# Fitting a nanobody to a Tegunavirus DUF7320 domain

The site on this DUF7320 domain-containing protein from Tegunavirus posed a problem of mixed chemistry: a nanobody had to cover exposed hydrophobic side chains while satisfying the charges and backbone groups around them.

Target: MITNKTFTEAEFESKVKEFAQEFVNRLTPENPGVQASLIKQGPNTMVLITRLANGTSETCIFTLAPDGLVETIMEY

Starting nanobody: QVQLQESGGGLVQAGGSLRLSCAASGSISRIYFLTWYRQAPGKQREWVATMIFRGRTYYASSVEGRFTLSRDNAKNTVYLQMNSLKPEDTAVYYCNLYGQFDNYWGQGTQVTVSS

Predicted complex (target, then binder):
Amino acid sequence: MITNKTFTEAEFESKVKEFAQEFVNRLTPENPGVQASLIKQGPNTMVLITRLANGTSETCIFTLAPDGLVETIMEY
Amino acid sequence: QVQLQESGGGLVQAGGSLRLSCAASGSISRIYFLTWYRQAPGKQREWVATMIFRGRTYYASSVEGRFTLSRDNAKNTVYLQMNSLKPEDTAVYYCNLYGQFDNYWGQGTQVTVSS
Repeated sequence: MITNKTFTEAEFESKVKEFAQEFVNRLTPENPGVQASLIKQGPNTMVLITRLANGTSETCIFTLAPDGLVETIMEY
Repeated sequence: QVQLQESGGGLVQAGGSLRLSCAASGSISRIYFLTWYRQAPGKQREWVATMIFRGRTYYASSVEGRFTLSRDNAKNTVYLQMNSLKPEDTAVYYCNLYGQFDNYWGQGTQVTVSS
């Protein structure tokens, strides 16, 4: 079973930053110009906006719950 | 315990089709990247296709137009539809899920395309 992990506030911010870099790194070879913008909306919420050169964009909201679980919501 | 299980590989003639499946042992609703890689004998593993977030998909140029990713969240399964197969598509195909800041790998399924 894929198991849930828990994070502190400091770990959460660090891990979301790592994810944003990993997104760019994984896609760049076939998608030059891919970008990721990360916006902090408080200690428990980060918003990732990803963009491809062709104008395709995705928004993902990472939320750190009080129990340390991270929830992810994708927006169009 | 197997976290991911690939299936659907086999032997097929050039020009044929196969559908690979990647079944997870848990929910895939929190998966950020779902990626297929392949590795032919004596070669480095190469990226094939990725589905991210809401199912937006990206393909290696060598397979674009022939391969299609899809997902079924109710079954915790991702599919790779492979059409117009060529001998150079022969490889072990691996499923990778990246979510909750961790990677999950399957054991691979063999695809062999004969001329």

All structures and binding effects here were computed rather than measured, and may be mistaken. Numbering is sequential along each chain, and residues belong to the nanobody unless marked as the target's. Each design was compared with the template, the best sequence up to that point.

## 1. Y58P

Tyr58 in CDR2 rested against target Leu27 and Leu52. The proline variant would be expected to bind more weakly than the template. It gave no reliable pose, perhaps because proline removed the aromatic ring and constrained the backbone.

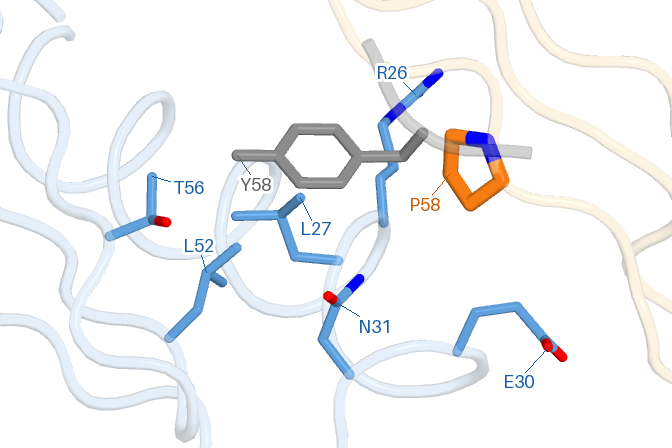
Y58P near target Leu27 and Leu52, with the old side chain gray, the new one orange and target residues blue. These views use one predicted model apiece and draw its polar contacts as dashes; the text goes by what most predictions agree on, which may be fewer bonds.

## 2. G55S

Gly55 in CDR2 had no steady target contact. The modelled interface after G55S was about as stable as before. Serine hydrogen-bonded to target Tyr76, but lost packing at Tyr32, Arg56 and Tyr58 may have offset this. The template stayed.

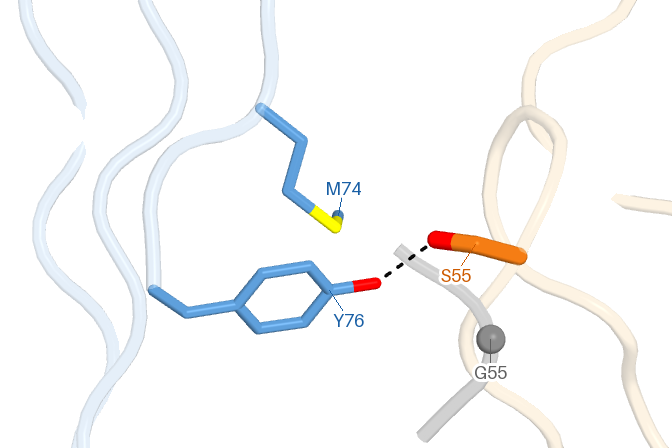
G55S beside target Met74 and Tyr76.

## 3. S27N

Ser27 in CDR1 grazed target Ile2. S27N had a roughly neutral predicted influence on binding and was not kept. Asparagine made the same glancing contact, suggesting a peripheral position.

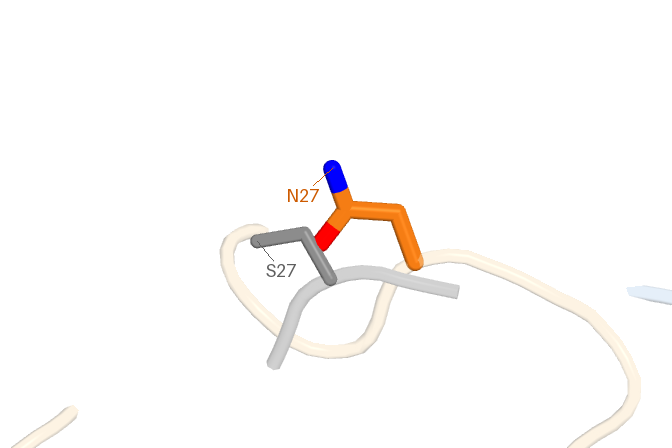
S27N, with no target residue close enough to draw.

## 4. F53V

Phe53 in CDR2 lay against target Phe19, Cys60 and Met74. Predicted binding strength with valine was far higher, and this became the template. Valine only brushed target Met74, but Tyr32 gained target Met1 and Met74, while Arg30 traded its salt bridge to target Glu71 for a bond to the target Ile2 backbone. Removing bulk may have let CDR1 settle better.

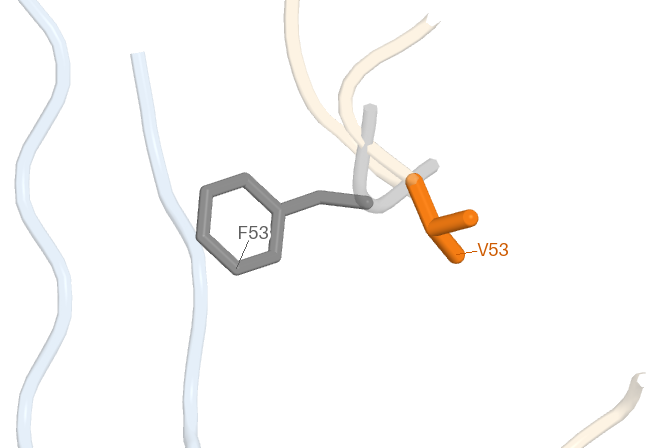
F53V, with the old binder laid onto the new pose and no target residue within drawing range.

## 5. G55D

Gly55 now lightly touched target Glu58 and Tyr76. Checked in silico, G55D looked like a downgrade. Aspartate found no steady partner, and Ile52 and Tyr58 lost interactions with target Glu58, plausibly through repulsion between the carboxylates.

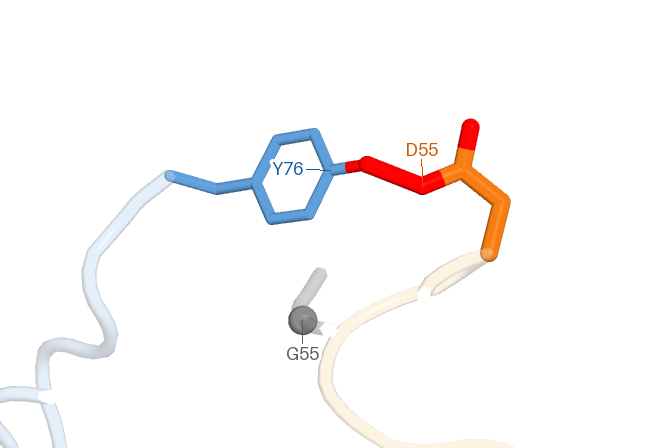
G55D near target Tyr76, with the old binder laid onto the new pose.

## 6. R30S

Arg30 in CDR1 bonded to the target Ile2 backbone and leaned on target Asn4. The serine variant would be expected to bind more tightly, and it became the template. Ser30 hydrogen-bonded to the backbone of target Ile2 and Thr3, and Ser29 also bonded to target Ile2. A short polar residue probably let the loop approach the target's N-terminus more closely.

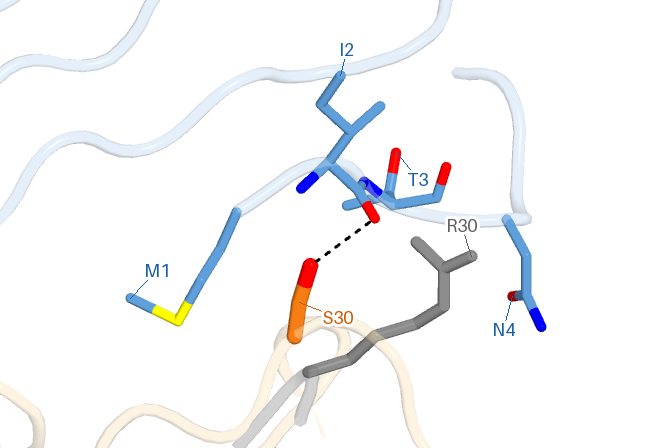
R30S alongside target Met1, Ile2, Thr3 and Asn4.

## 7. Q100R, N103Y, Y104F

In CDR3, Gln100 contacted target Thr3 and the target Asn4 backbone, Asn103 hydrogen-bonded to target Glu22 and Arg26, and Tyr104 had no steady partner. The modelled interface after these mutations was far less stable. No dependable pose emerged. Bulkier residues may have disrupted the polar contacts, though no mutation was isolated.

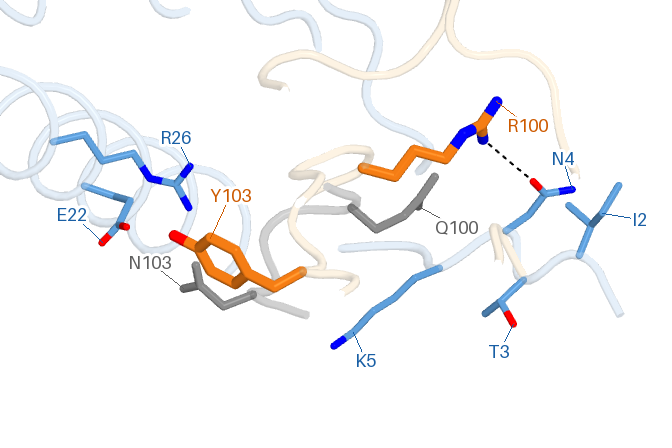
Q100R and N103Y near target Thr3, Asn4, Glu22 and Arg26.

## 8. Y59W, N96A, D102E

Tyr59 in CDR2 skimmed target Glu30. In CDR3, Asn96 hydrogen-bonded to target Arg26 and Asp102 formed a salt bridge with target Lys5. Together the mutations disfavored predicted binding. Trp59 stayed marginal, Ala96 bonded to target Arg26 through its backbone, and Glu102 lost the salt bridge, one possible source of the decline.

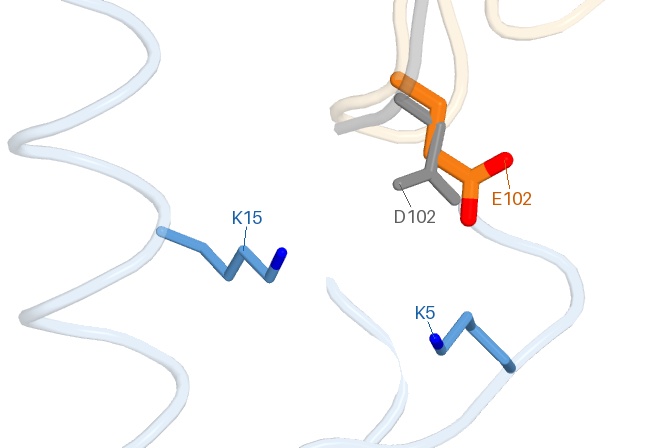
D102E near target Lys5 and Lys15.

## 9. I31L, F33I, Q100D

In CDR1, Ile31 brushed target Met1, while Phe33 covered target Phe19, Glu22, Phe23, Arg26 and Met74. Gln100 met target Thr3 and Asn4. Computed binding strength fell far below the template's. Leu31 and Asp100 gained contacts, but Ile33 kept only the two target phenylalanines and Tyr32 lost target Met1 and Phe19. Disturbed aromatic packing may have outweighed the gains.

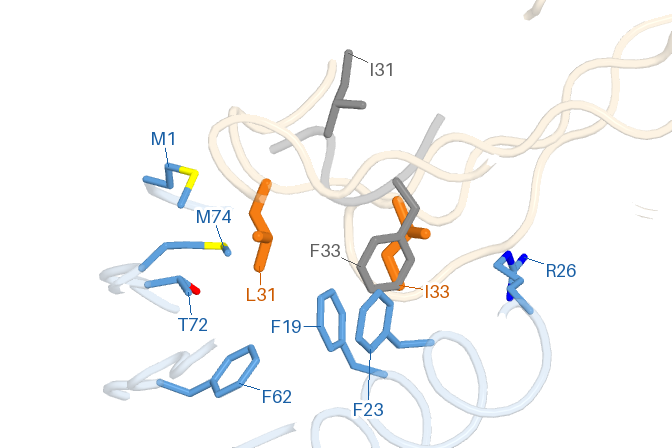
F33I and I31L near target Met1, Phe19, Phe23 and Thr72.

## 10. Y32T

Tyr32 in CDR1 spanned target Met1, Phe19, Thr72 and Met74. In silico, Y32T looked like a large downgrade. Threonine reached only target Phe19, and Ser29 and Ser30 lost their bonds to the target backbone. The ring probably both filled this patch and positioned the loop.

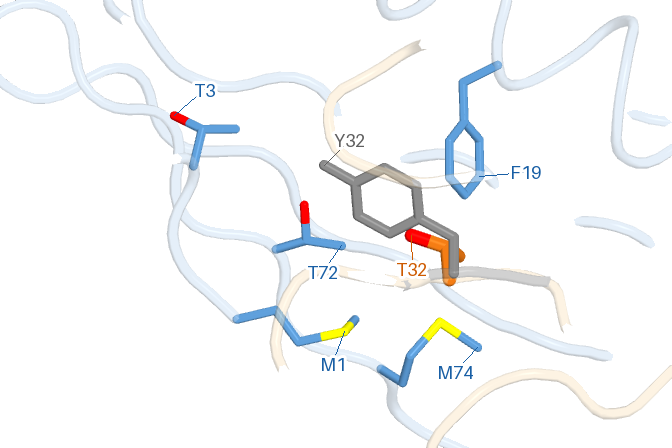
Y32T facing target Met1, Phe19, Thr72 and Met74.

## 11. I28T, G55S, G99V

Ile28 in CDR1 and Gly99 in CDR3 had no steady partners, and Gly55 grazed target Glu58 and Tyr76. This variant would be expected to bind more tightly, and all three mutations entered the template. Ser55 hydrogen-bonded to target Glu58 and nestled against target Tyr76, while Ser29 shifted to target Asn4. Thr28 and Val99 made no steady contact but may have shaped their loops. G55S had been neutral on an earlier template, so credit could not be assigned.

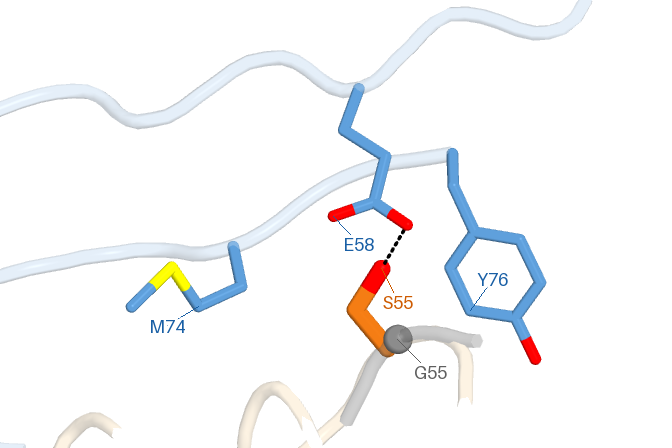
G55S among target Glu58, Met74 and Tyr76.

## 12. F33L

Phe33 lay along the target helix at Phe19, Glu22, Phe23 and Arg26. With leucine, the modelled interface was much less stable. Leu33 retained only target Phe19 and Arg26, and its branched shape probably fitted less well than a flat ring.

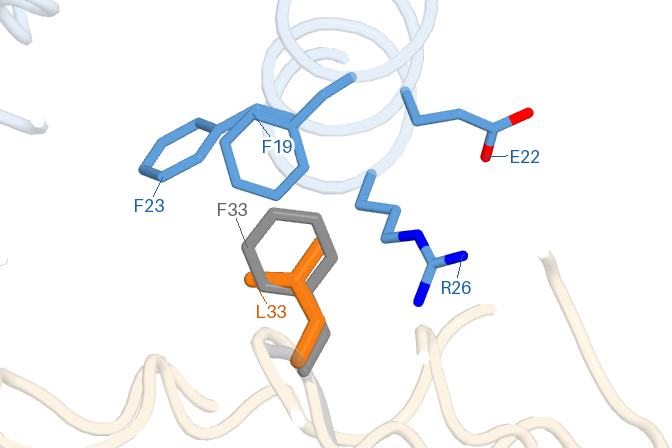
F33L against target Phe19, Glu22, Phe23 and Arg26.

## 13. S55G, R56N, F101L

In CDR2, Ser55 bonded to target Glu58, and Arg56 formed a salt bridge with it. Phe101 in CDR3 sat among target Phe7, Lys15, Val16, Phe19, Phe62 and Val70. The combination strongly disfavored predicted binding and left no trustworthy pose. Losing the charge pair or underfilling the hydrophobic pocket could each have contributed.

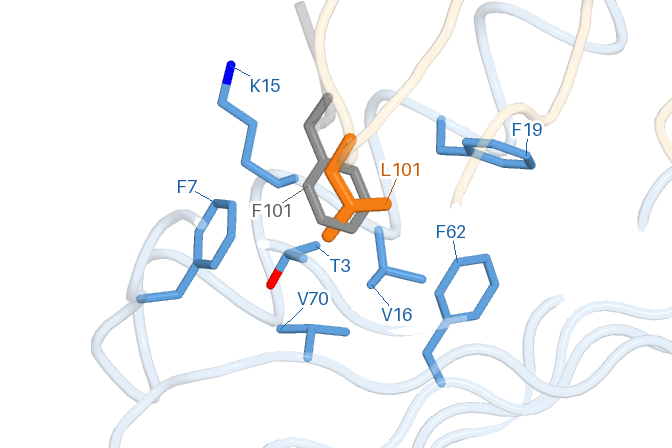
F101L among target Phe7, Val16, Phe19, Phe62 and Val70.

## 14. F33W

Phe33 again started against target Phe19, Glu22, Phe23 and Arg26. Predicted binding strength with tryptophan was far lower. The indole met the same residues, but Ser29 lost target Asn4 and Ser30 lost its bond to target Thr3. The larger ring may have displaced CDR1.

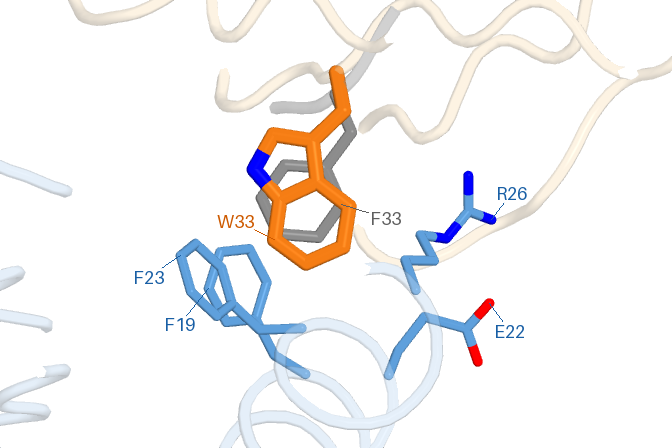
F33W against target Phe19, Glu22, Phe23 and Arg26.

## 15. F33L, S55G, V99G

Phe33 covered the target helix, Ser55 engaged target Glu58 and Tyr76, and Val99 had no steady contact. In silico, this set looked like a major downgrade. Gly55 lost the hydrogen bond, Gly99 had no partner, and Ser29 lost target Asn4. Leu33 kept phenylalanine's partners this time, so its poor showing alone may have reflected quality of fit more than missing contacts.

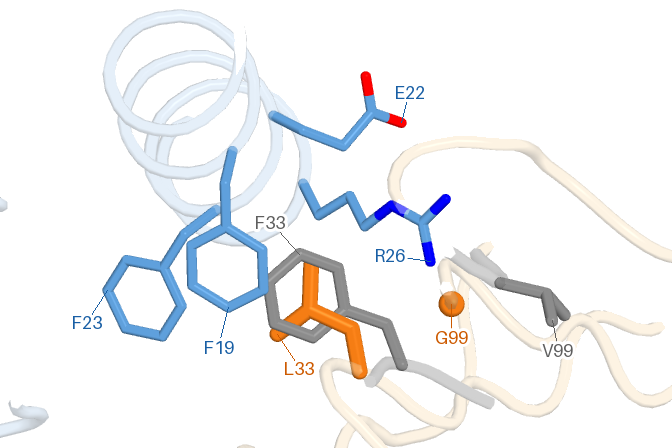
F33L and V99G, with target Phe19, Glu22, Phe23 and Arg26.

## 16. Y32R, T35S, N96S

Tyr32 covered target Met1, Phe19, Thr72 and Met74, while Thr35 in CDR1 and Asn96 hydrogen-bonded to target Arg26. The variant would be expected to bind far more weakly. Its pose was unresolved. Arginine probably suited the largely nonpolar patch poorly, although the serines may also have mattered.

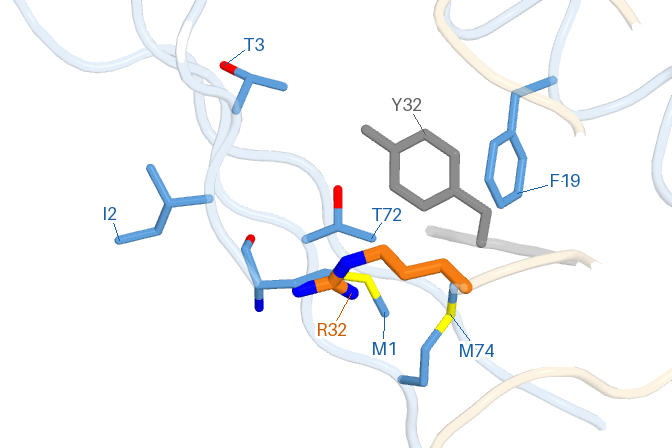
Y32R laid onto the earlier design's pose, near target Met1, Phe19, Thr72 and Met74.

## 17. Y58I

Tyr58 contacted target Leu27 and Glu58, hydrogen-bonding to the latter. After Y58I, the modelled interface was far less stable. Isoleucine kept only target Leu27, and contacts with target Met1 and Asn4 loosened elsewhere. Like proline, it lacked the ring and hydroxyl that apparently suited this partly polar surface.

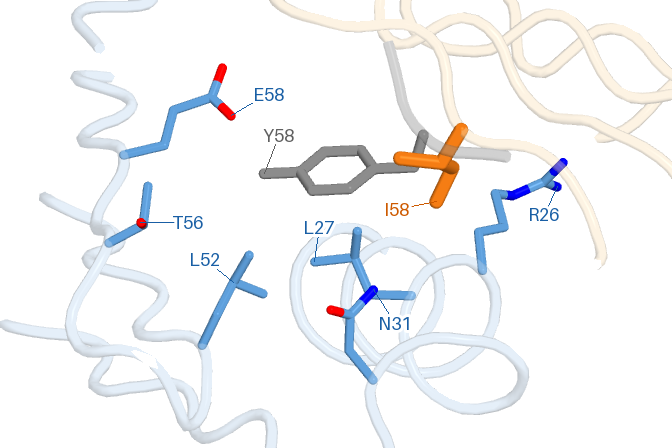
Y58I near target Leu27, Leu52 and Glu58.

## What the predictions favored

Design 11 was the best overall, carrying I28T, R30S, F53V, G55S and G99V. Its interface was modelled with confidence, and its predicted binding was far stronger than the starting nanobody's.

Final nanobody: QVQLQESGGGLVQAGGSLRLSCAASGSTSSIYFLTWYRQAPGKQREWVATMIVRSRTYYASSVEGRFTLSRDNAKNTVYLQMNSLKPEDTAVYYCNLYVQFDNYWGQGTQVTVSS

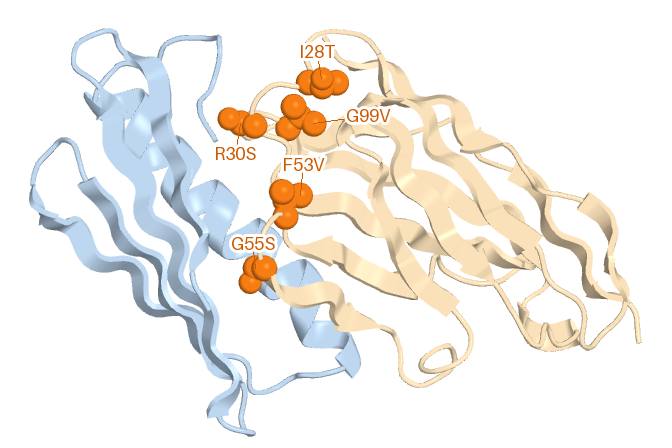
The final complex, with the target pale blue, the binder pale orange and side chains that differ from the start as orange spheres.

The predictions favored aromatic residues around target Phe19: Tyr32 toward target Met1 and Met74, and phenylalanine at 33, where both leucine and tryptophan fared much worse. Tyr58 was preferred between target Leu27 and Glu58. Phe101 filled the hydrophobic pocket, though it was never changed alone.

Smaller residues were favored nearby, with valine at 53 and serine at 30 against the target's N-terminal backbone. The best model also paired Ser55 and Arg56 with target Glu58, Asp102 with target Lys5 and Lys15, and Thr35, Asn96 and Asn103 with target Arg26, although these individual contributions remained uncertain. The predictions argued against aspartate at 55, bulk at 30 or 53, and replacing the rings at 32, 33 or 58.